# Substitutions in a minibinder against a DUF306 domain-containing protein

The starting design is a 71-residue minibinder with four helices. It rests mainly through helices 3 and 4 against its target, a DUF306 domain-containing protein from Bacteroidetes bacterium HGW-Bacteroidetes-6. All structures here are computed, and every outcome is a prediction from a modelled interface, not a measurement.

Target sequence: MKTPKLIYAAMILITVLATSCGGNKTANDKKNEEQTAVSPKERLDGKWKIVKATGEFASMNEGTLYTFEGTEKLSTKLGIIETKGKIVNIDDSTFAVLFDGMQNNSNFSYHFEGKNLILEPKNSNQIFTLEKQ

Starting design: SEESEEVRRQIAEEFLFIARRKIEDQMVKRIEEVEKEGPSRESLIFLIRIFNIQLTAKELKSLARLFRRLQ

Computed backbone of the complex, before any changes:
């Protein structure tokens, strides 16, 4: 049976590593009473689900869960298929992920439309609409 | 069919070409082992589900063109 070997090989690529803690540098800023807006990159934290996708393989992307752990880690899950990676660069409109077993960063741009996260793997012509779970 | 099997082989070969540039050699070797046994439609769909977010538009278009030939 060919499928089990291929799935196993792909899952080895996805194997999670022990997490090293990034330094938490807490800036000493006093919250002024005027503004409490959450920045876009802080809004990413949590679990999101692709509810709409565009591109050549849109139907294969729908239903995928994206879980952000702060600004440090991203994991994805669709059924038994999981990927995990470290967020290596992030600002309020883009981030890069080095997924376990990959040689190069995967680059994303993102923004929010209401409650939805709009996510684009760069240079892919794919746009994902995600809802918070 | 013989035509569908040839298309499946072409898809697997395109995946290997892409994979050698993006993933570690140990994983590539395991994909090569499965390809030698004749890749199924299901295994190729599984590869797309794993890797599509890591592919460029050019790579996705190349694979999609081949997948559209798959019956």
């Amino acid at each position: 049976m060919k499928t089990p070997k291929l799935i196993y090989a792909a899952m080895i690529l996805i194997t999670v590593l022990a997490t090293s803690c990034g330094g938490n540098k807490t800036a000493n800023d006093k919250k002024n009473e005027e503004q409490t807006a959450v920045s876009p990159k802080e809004r990413l934290d949590g679990k999101w689900k692709i509810v709409k996708a565009t591109g050549e393989f849109a139907s294969m992307n729908e239903g995928t869960l994206y879980t952000f752990e702060g600004t440090e880690k991203l994991s994805t899950k669709l059924g038994i298929i999981e990927t995990k990676g470290k967020i290596v660069n992030i600002d309020d409109s883009t981030f890069a992920v080095l997924f376990d077993g990959m040689q190069n960063n995967s680059n994303f741009s993102y923004h929010f439309e209401g409650k939805n996260l709009i996510l684009e793997p760069k240079n892919s012509n794919q746009i994902f609409t995600l809802e918070k779970q | 069919s013989e035509e569908s099997e040839e298309v499946r082989r072409q898809i697997a070969e395109e995946f290997l070409f892409i994979a050698r540039r993006k993933i570690e050699d140990q994983m590539v070797k395991r994909i090569e082992e499965v390809e030698k046994e004749g890749p199924s439609r299901e295994s190729l769909i599984f590869l797309i589900r794993i890797f599509n977010i890591q592919l460029t538009a050019k790579e996705l278009k190349s694979l999609a063109r081949l997948f559209r030939r798959l019956q």

On binder helix 3, Ile45, Phe46, Ile48, Arg49 and Ile53 cover a nonpolar surface formed by the target's Phe57, Met60, Ile81, Phe99 and Phe128. On helix 4, Leu60, Leu63, Ala64 and Phe67 gather around target Phe57, while binder Arg68 pairs with target Glu56. Binder residues 22 to 24 meet the target loop from Gly101 to Gln103, and helix 2 touches the target's N-terminal segment.

## Trial 1: I31Q

What happens when I31Q puts a polar amide into binder helix 2?

Result: The modelled interface deteriorates, and the starting design remains the running best. Binder Ile31 has no consistent target contact, yet the variant cannot be placed reliably on the target. The isoleucine may support the binder's own fold, but the contacts do not establish a cause.

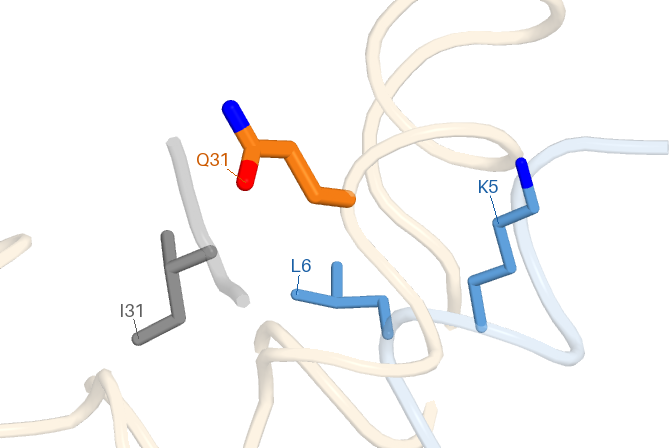
I31Q overlaid on the earlier pose, with the old side chain gray, the new one orange, and target Lys5 and Leu6 blue. Dashes in these pictures mark polar contacts in a single prediction; the description keeps to bonds found in a majority of the models.

## Trial 2: R68P

How does the design respond to R68P, near the end of helix 4?

Result: It scores below the running best, so Arg68 stays. This binder arginine forms a salt bridge with target Glu56, whereas the variant has no dependable pose. Proline removes the positive charge and a backbone hydrogen-bond donor, so a lost ion pair, a disturbed helix or both could be responsible.

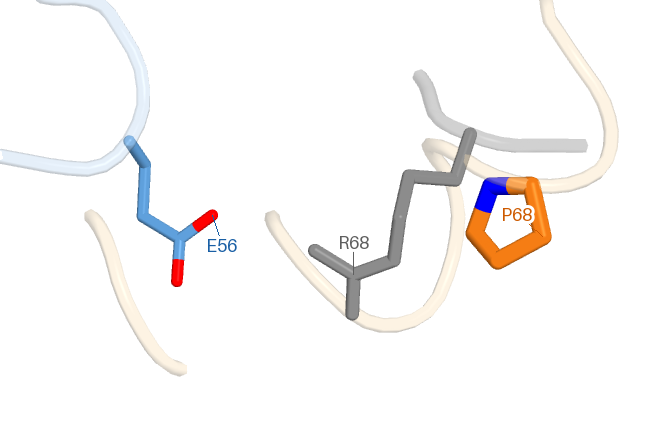
R68P overlaid on the earlier pose, beside target Glu56.

## Trial 3: E33R

What follows from reversing a charge on helix 2 with E33R?

Result: The modelled interface improves, and E33R is carried forward. Neither glutamate nor arginine holds a steady target contact here, although binder Phe67 now reaches target Met60. The benefit may come indirectly from altered charge balance or helix positioning.

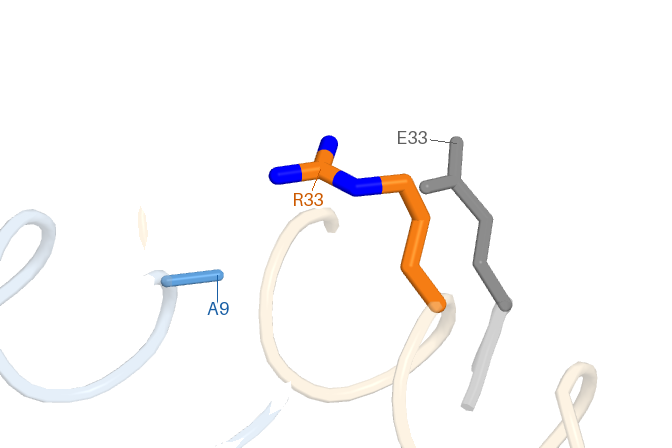
E33R, shown with target Ala9.

## Trial 4: R30W and R68M

How do R30W in helix 2 and R68M in helix 4 fare together?

Result: The pair scores below the running best and is dropped. Binder Arg30, which initially touches target Ala9, has no stable partner by this stage, while binder Arg68 still pairs with target Glu56. The variant's placement is uncertain. Losing that salt bridge would fit both this trial and trial 2, but the bulky tryptophan may also contribute.

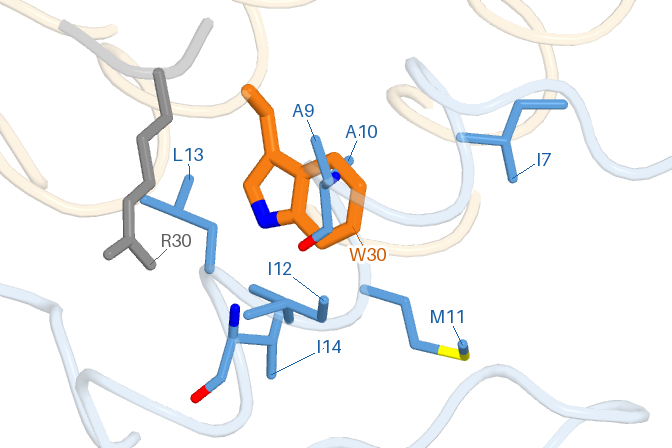
R30W overlaid on the earlier pose, with target Ile7 and Ala9 through Ile14.

## Trial 5: M27W

What does a large aromatic ring do when M27W places it in helix 2?

Result: This variant scores above the running best and replaces it. Binder Met27 only grazes target Gly101, whereas Trp27 rests against it. Glycine has no side chain to shield its backbone, so the broad indole ring plausibly finds a surface it can cover better than methionine does.

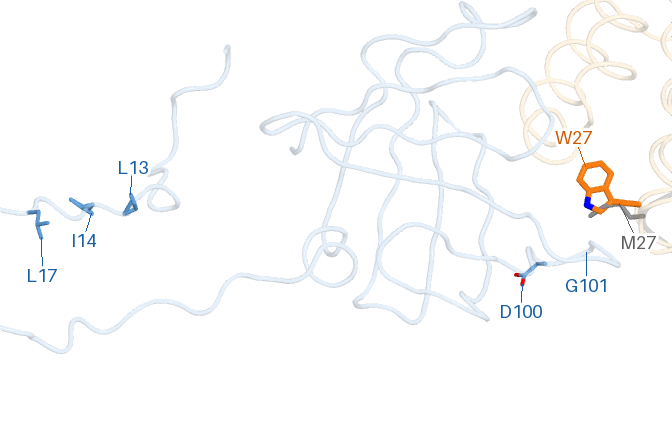
M27W with target Leu13, Ile14, Leu17, Asp100 and Gly101.

## Trial 6: E24M and F51N

What comes of combining E24M, in the loop after helix 1, with F51N in helix 3?

Result: The modelled interface deteriorates sharply, and neither substitution is kept. In the running best, binder Glu24 lies against target Gly101 and shares a backbone hydrogen bond with it, while binder Phe51 contacts target Met102. No reliable arrangement emerges for the variant. Asparagine is probably a poor replacement for a ring beside methionine, but the two substitutions cannot be judged separately.

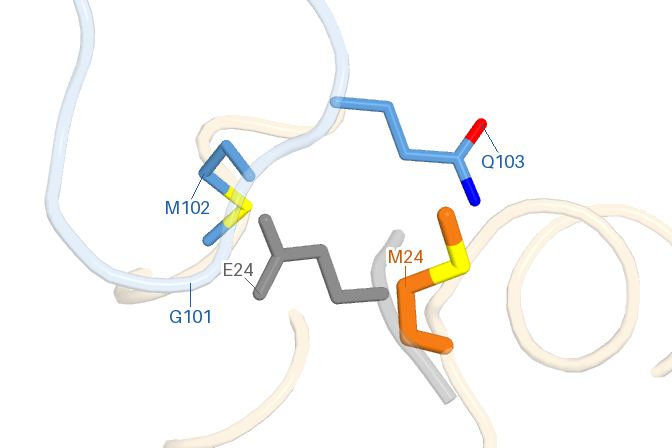
E24M overlaid on the earlier pose, near target Gly101, Met102 and Gln103.

## Trial 7: L55V and L63E

What if L55V shortens a side chain in the loop before helix 4, while L63E adds a charge to that helix?

Result: The variant scores far below the running best, so both leucines stay. Binder Leu55 only brushes target Asn123 and Ser124, whereas binder Leu63 sits against target Phe57. The altered binder has no trustworthy pose. Burying a carboxylate beside a nonpolar ring is a likely cost, though valine could also reshape the loop.

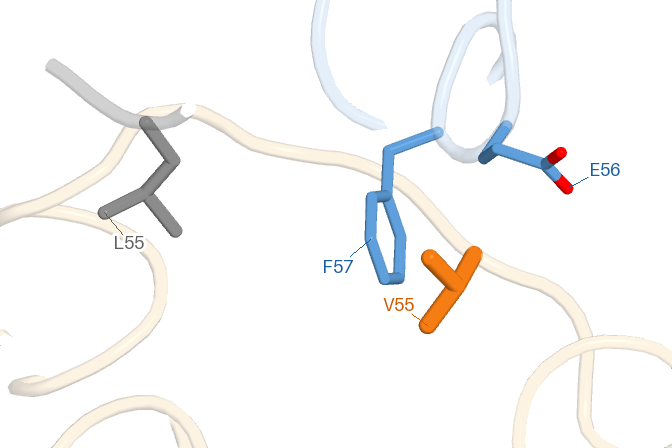
L55V overlaid on the earlier pose, with target Glu56 and Phe57.

## Trial 8: Q54I

How does Q54I, exchanging an amide for a branched hydrocarbon at the end of helix 3, affect the design?

Result: The modelled interface deteriorates greatly, and Gln54 is retained. The glutamine touches target Met102 and hydrogen-bonds to target Ser106. Isoleucine keeps the first contact but cannot make the bond, and neighbouring binder Ile53 loses target Pro121. The cost may come from the missing bond combined with disturbed packing next door.

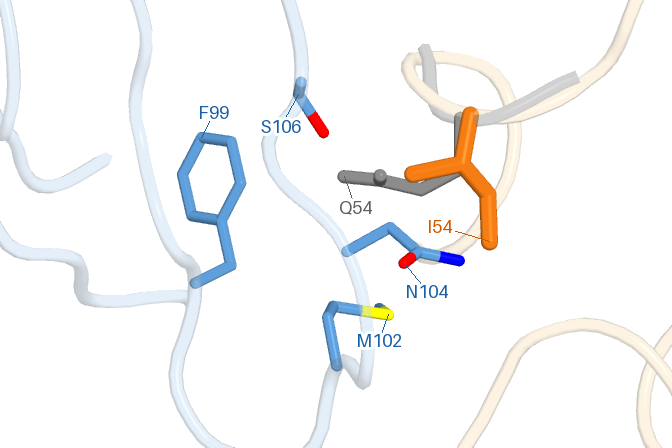
Q54I among target Phe99, Met102, Asn104 and Ser106.

## Trial 9: I23G and E24D

What happens when I23G and E24D shrink two adjacent residues in the loop after helix 1?

Result: The modelled interface improves, and both substitutions join the running best. Beforehand, binder Ile23 contacts target Met102 and makes a backbone hydrogen bond to Gln103, while binder Glu24 holds target Gly101. Afterwards, Gly23 just skims target Gln103, and Asp24 lightly touches target residues 102 to 104.

Binder Gln26 takes over from Trp27 against target Gly101, and binder Gln54 loses target Met102 and Ser106, so that hydrogen bond is not indispensable. These mostly reduced contacts do not explain the gain. The loop may adopt a less strained shape, but neither substitution can be credited alone.

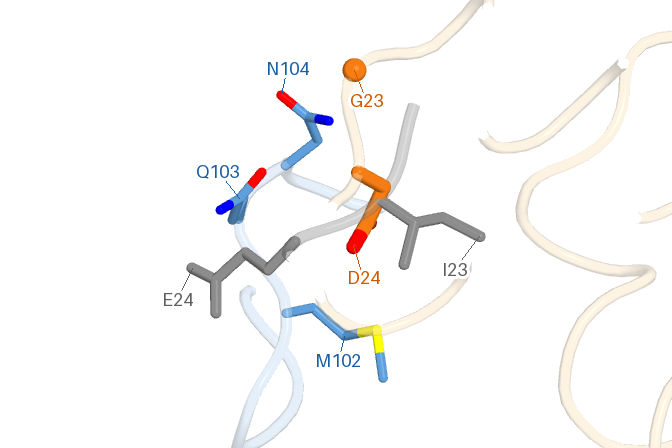
I23G and E24D near target Met102, Gln103 and Asn104, with the old binder overlaid on the new pose.

## Trial 10: L60Y

How does the design fare with L60Y, which brings a phenol ring into helix 4?

Result: It scores far below the running best and is set aside. Binder Leu60 fits against target Phe57, Ser124 and Gln126. Tyrosine gives up Ser124, adds target Gly55, Glu56 and Asn125, and hydrogen-bonds to the backbone of Glu56 and Phe57. Meanwhile, binder Ala57 loses target Asn125. Despite its added contacts, the larger ring may unseat the start of helix 4.

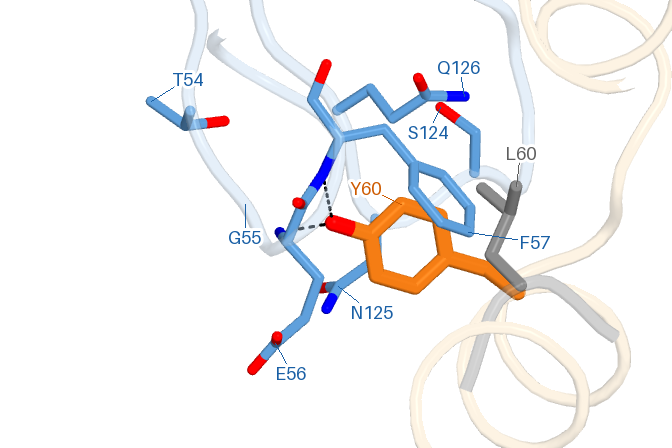
L60Y with target Thr54 through Phe57 and Ser124 through Gln126.

## Trial 11: Q26W

What is the effect of Q26W, near the start of helix 2?

Result: The modelled interface improves, making this the running best. Binder Gln26 contacts target Gly101 alone, whereas Trp26 spans both Gly101 and Met102. Binder Gln54 also recovers its hydrogen bond to target Ser106. The indole plausibly helps by covering exposed backbone and a nonpolar methionine together.

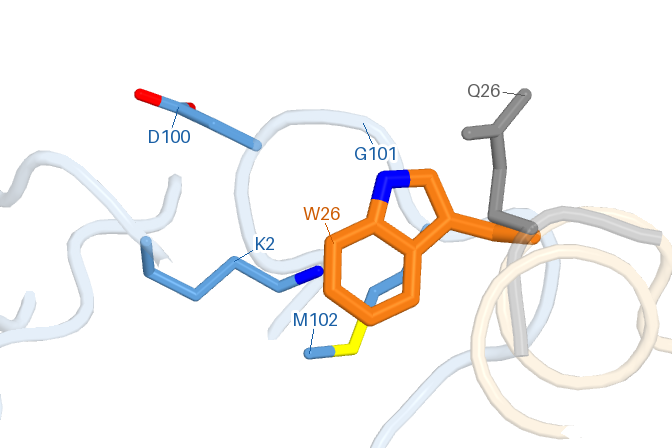
Q26W with target Lys2, Asp100, Gly101 and Met102.

## Trial 12: I45E

What does I45E do by introducing an acid into helix 3?

Result: The modelled interface is essentially unchanged, and the running best keeps Ile45. Both side chains lie against target Met60, and binder Gln54 gains a hydrogen bond to the backbone of target Asn104. Glutamate's methylene groups may preserve the packing while its charge stays in water.

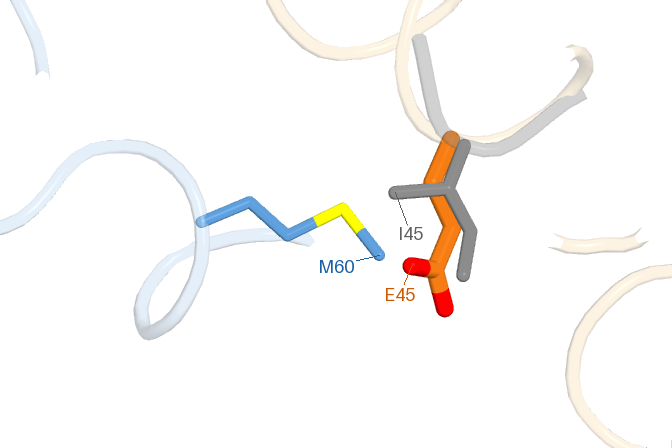
I45E beside target Met60.

## Trial 13: R30L

How does R30L, which makes a helix 2 position nonpolar, turn out?

Result: The substitution scores below the running best and is discarded. Neither residue contacts the target consistently. Elsewhere, binder Arg49 loses target Ile81, while binder Asn52 gains a backbone hydrogen bond to target Gln126. The cause is unclear, although an indirect role for Arg30's charge would also fit trial 4.

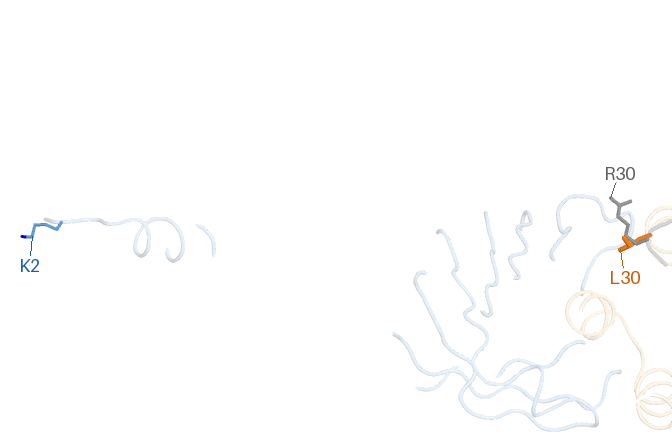
R30L, shown with target Lys2.

## Trial 14: F46V

What happens when F46V trades a ring in helix 3 for a small branched side chain?

Result: The two designs score about level, and Phe46 stays. Valine touches target Ile81 just as phenylalanine does, suggesting that a modest nonpolar group is enough against this part of the target's strand.

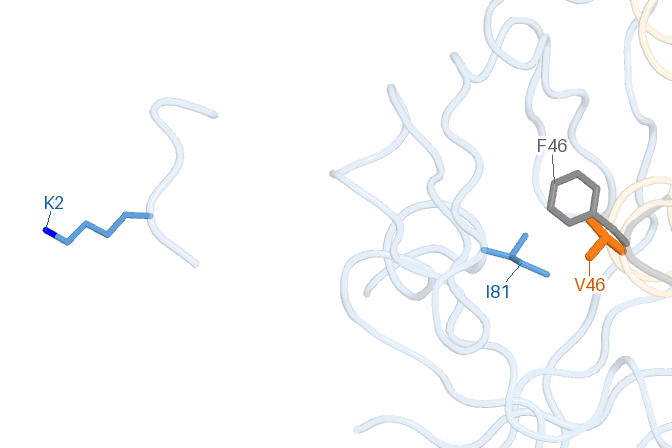
F46V with target Lys2 and Ile81.

## Trial 15: L60H

How does a polar imidazole compare with leucine when L60H enters helix 4?

Result: The modelled interface deteriorates markedly, so Leu60 remains. Histidine retains target Phe57 and Gln126 but loses Ser124. Binder Ala57 also loses that serine, although binder Asn52 gains a backbone hydrogen bond to target Gln126. Both rings tried here forfeit the Ser124 contact, which suggests that the site suits leucine's branched, nonpolar shape.

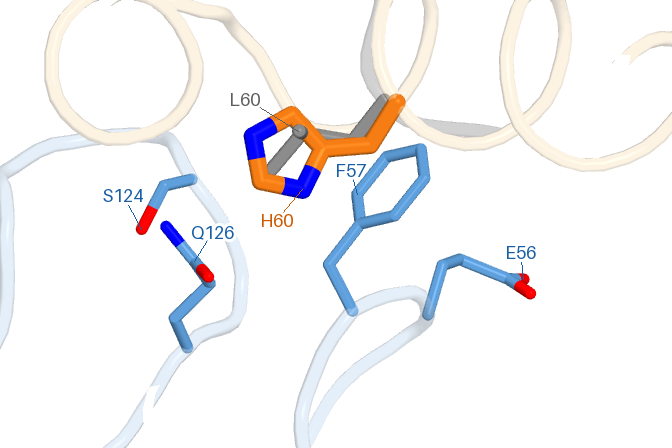
L60H among target Glu56, Phe57, Ser124 and Gln126.

## Trial 16: G23D

What follows when G23D adds a short acidic side chain to the loop after helix 1?

Result: The modelled interface holds roughly steady, and Gly23 is kept. Either residue makes only glancing contact with target Gln103 and Asn104. Aspartate, like glycine, is common in tight turns, so both may accommodate the same loop shape.

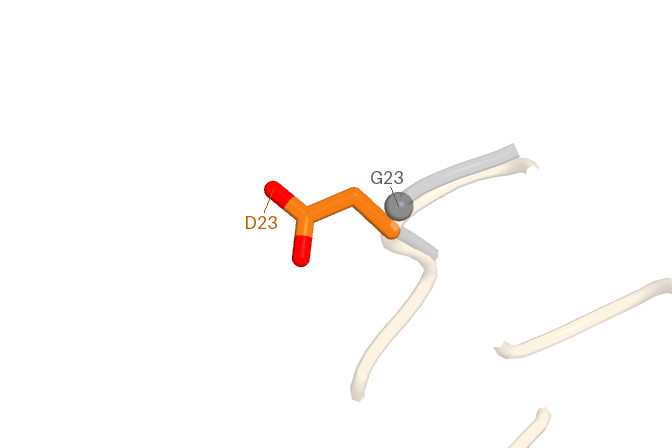
G23D, with no target residue near enough to draw.

## Trial 17: L63Y

How does the design respond to an aromatic side chain in the middle of helix 4, through L63Y?

Result: The variant scores far below the running best, which keeps Leu63. Tyrosine contacts target Phe57 as leucine does, but helix 3 loses contacts. Binder Ile50 leaves target Ile81, binder Asn52 loses its hydrogen bond to target Asn61, and binder Ile53 leaves target Phe108. The extra bulk probably shifts how the helices sit.

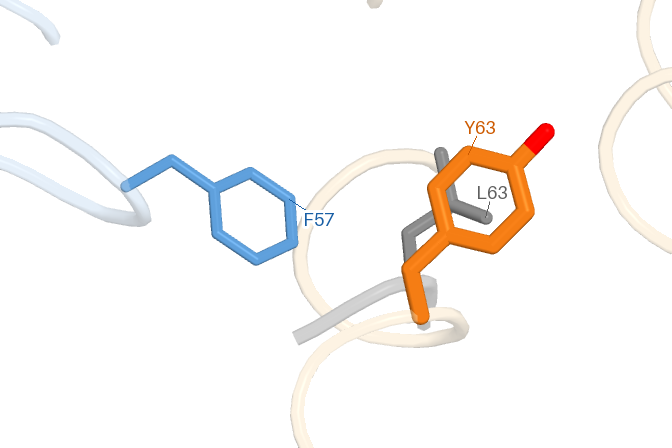
L63Y beside target Phe57.

## The final design

The overall best is the design from trial 11, carrying I23G, E24D, Q26W, M27W and E33R. It scores far above the start, and its interface is predicted with confidence.

Final sequence: SEESEEVRRQIAEEFLFIARRKGDDWWVKRIERVEKEGPSRESLIFLIRIFNIQLTAKELKSLARLFRRLQ

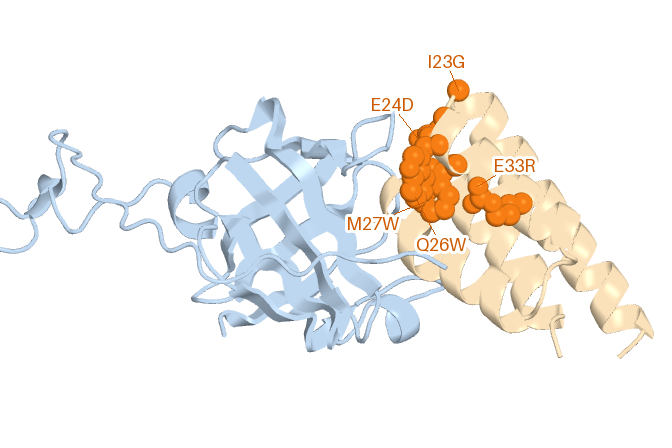
The final complex, with the target pale blue, the binder pale orange and the substituted side chains as orange spheres.

## What this target wants from a binder

The predictions favor a closely fitted nonpolar surface around target Phe57, supplied by binder Ile48, Leu60, Leu63, Ala64 and Phe67, with leucine preferred at 60 and 63. Binder Ile53 provides another hydrophobic anchor against target Phe99, Phe108, Pro121 and Phe128. Binder positions 45 and 46 are more forgiving, accepting glutamate and valine respectively.

Polar contacts border this core. Binder Asn52 hydrogen-bonds to target Asn61 and Gln126, binder Gln54 to target Ser106, and the backbone of binder Ala57 to target Asn123. Binder Arg68 offers a positive partner for target Glu56.

Along the target loop from Gly101 to Asn104, the models favor small binder residues at 23 and 24, tested as a pair, and tryptophans at 26 and 27. In the final design, binder Asp24 hydrogen-bonds to target Asn104 and both rings touch target Met102. Arginines at binder positions 30 and 33 are also favored, despite lacking steady target contacts.

The predictions argue against tyrosine or histidine at binder position 60, tyrosine at 63, isoleucine at 54, proline at 68, leucine at 30 and glutamine at 31. Glutamate at 63 and asparagine at 51 are suspect too, though each appears only alongside another substitution.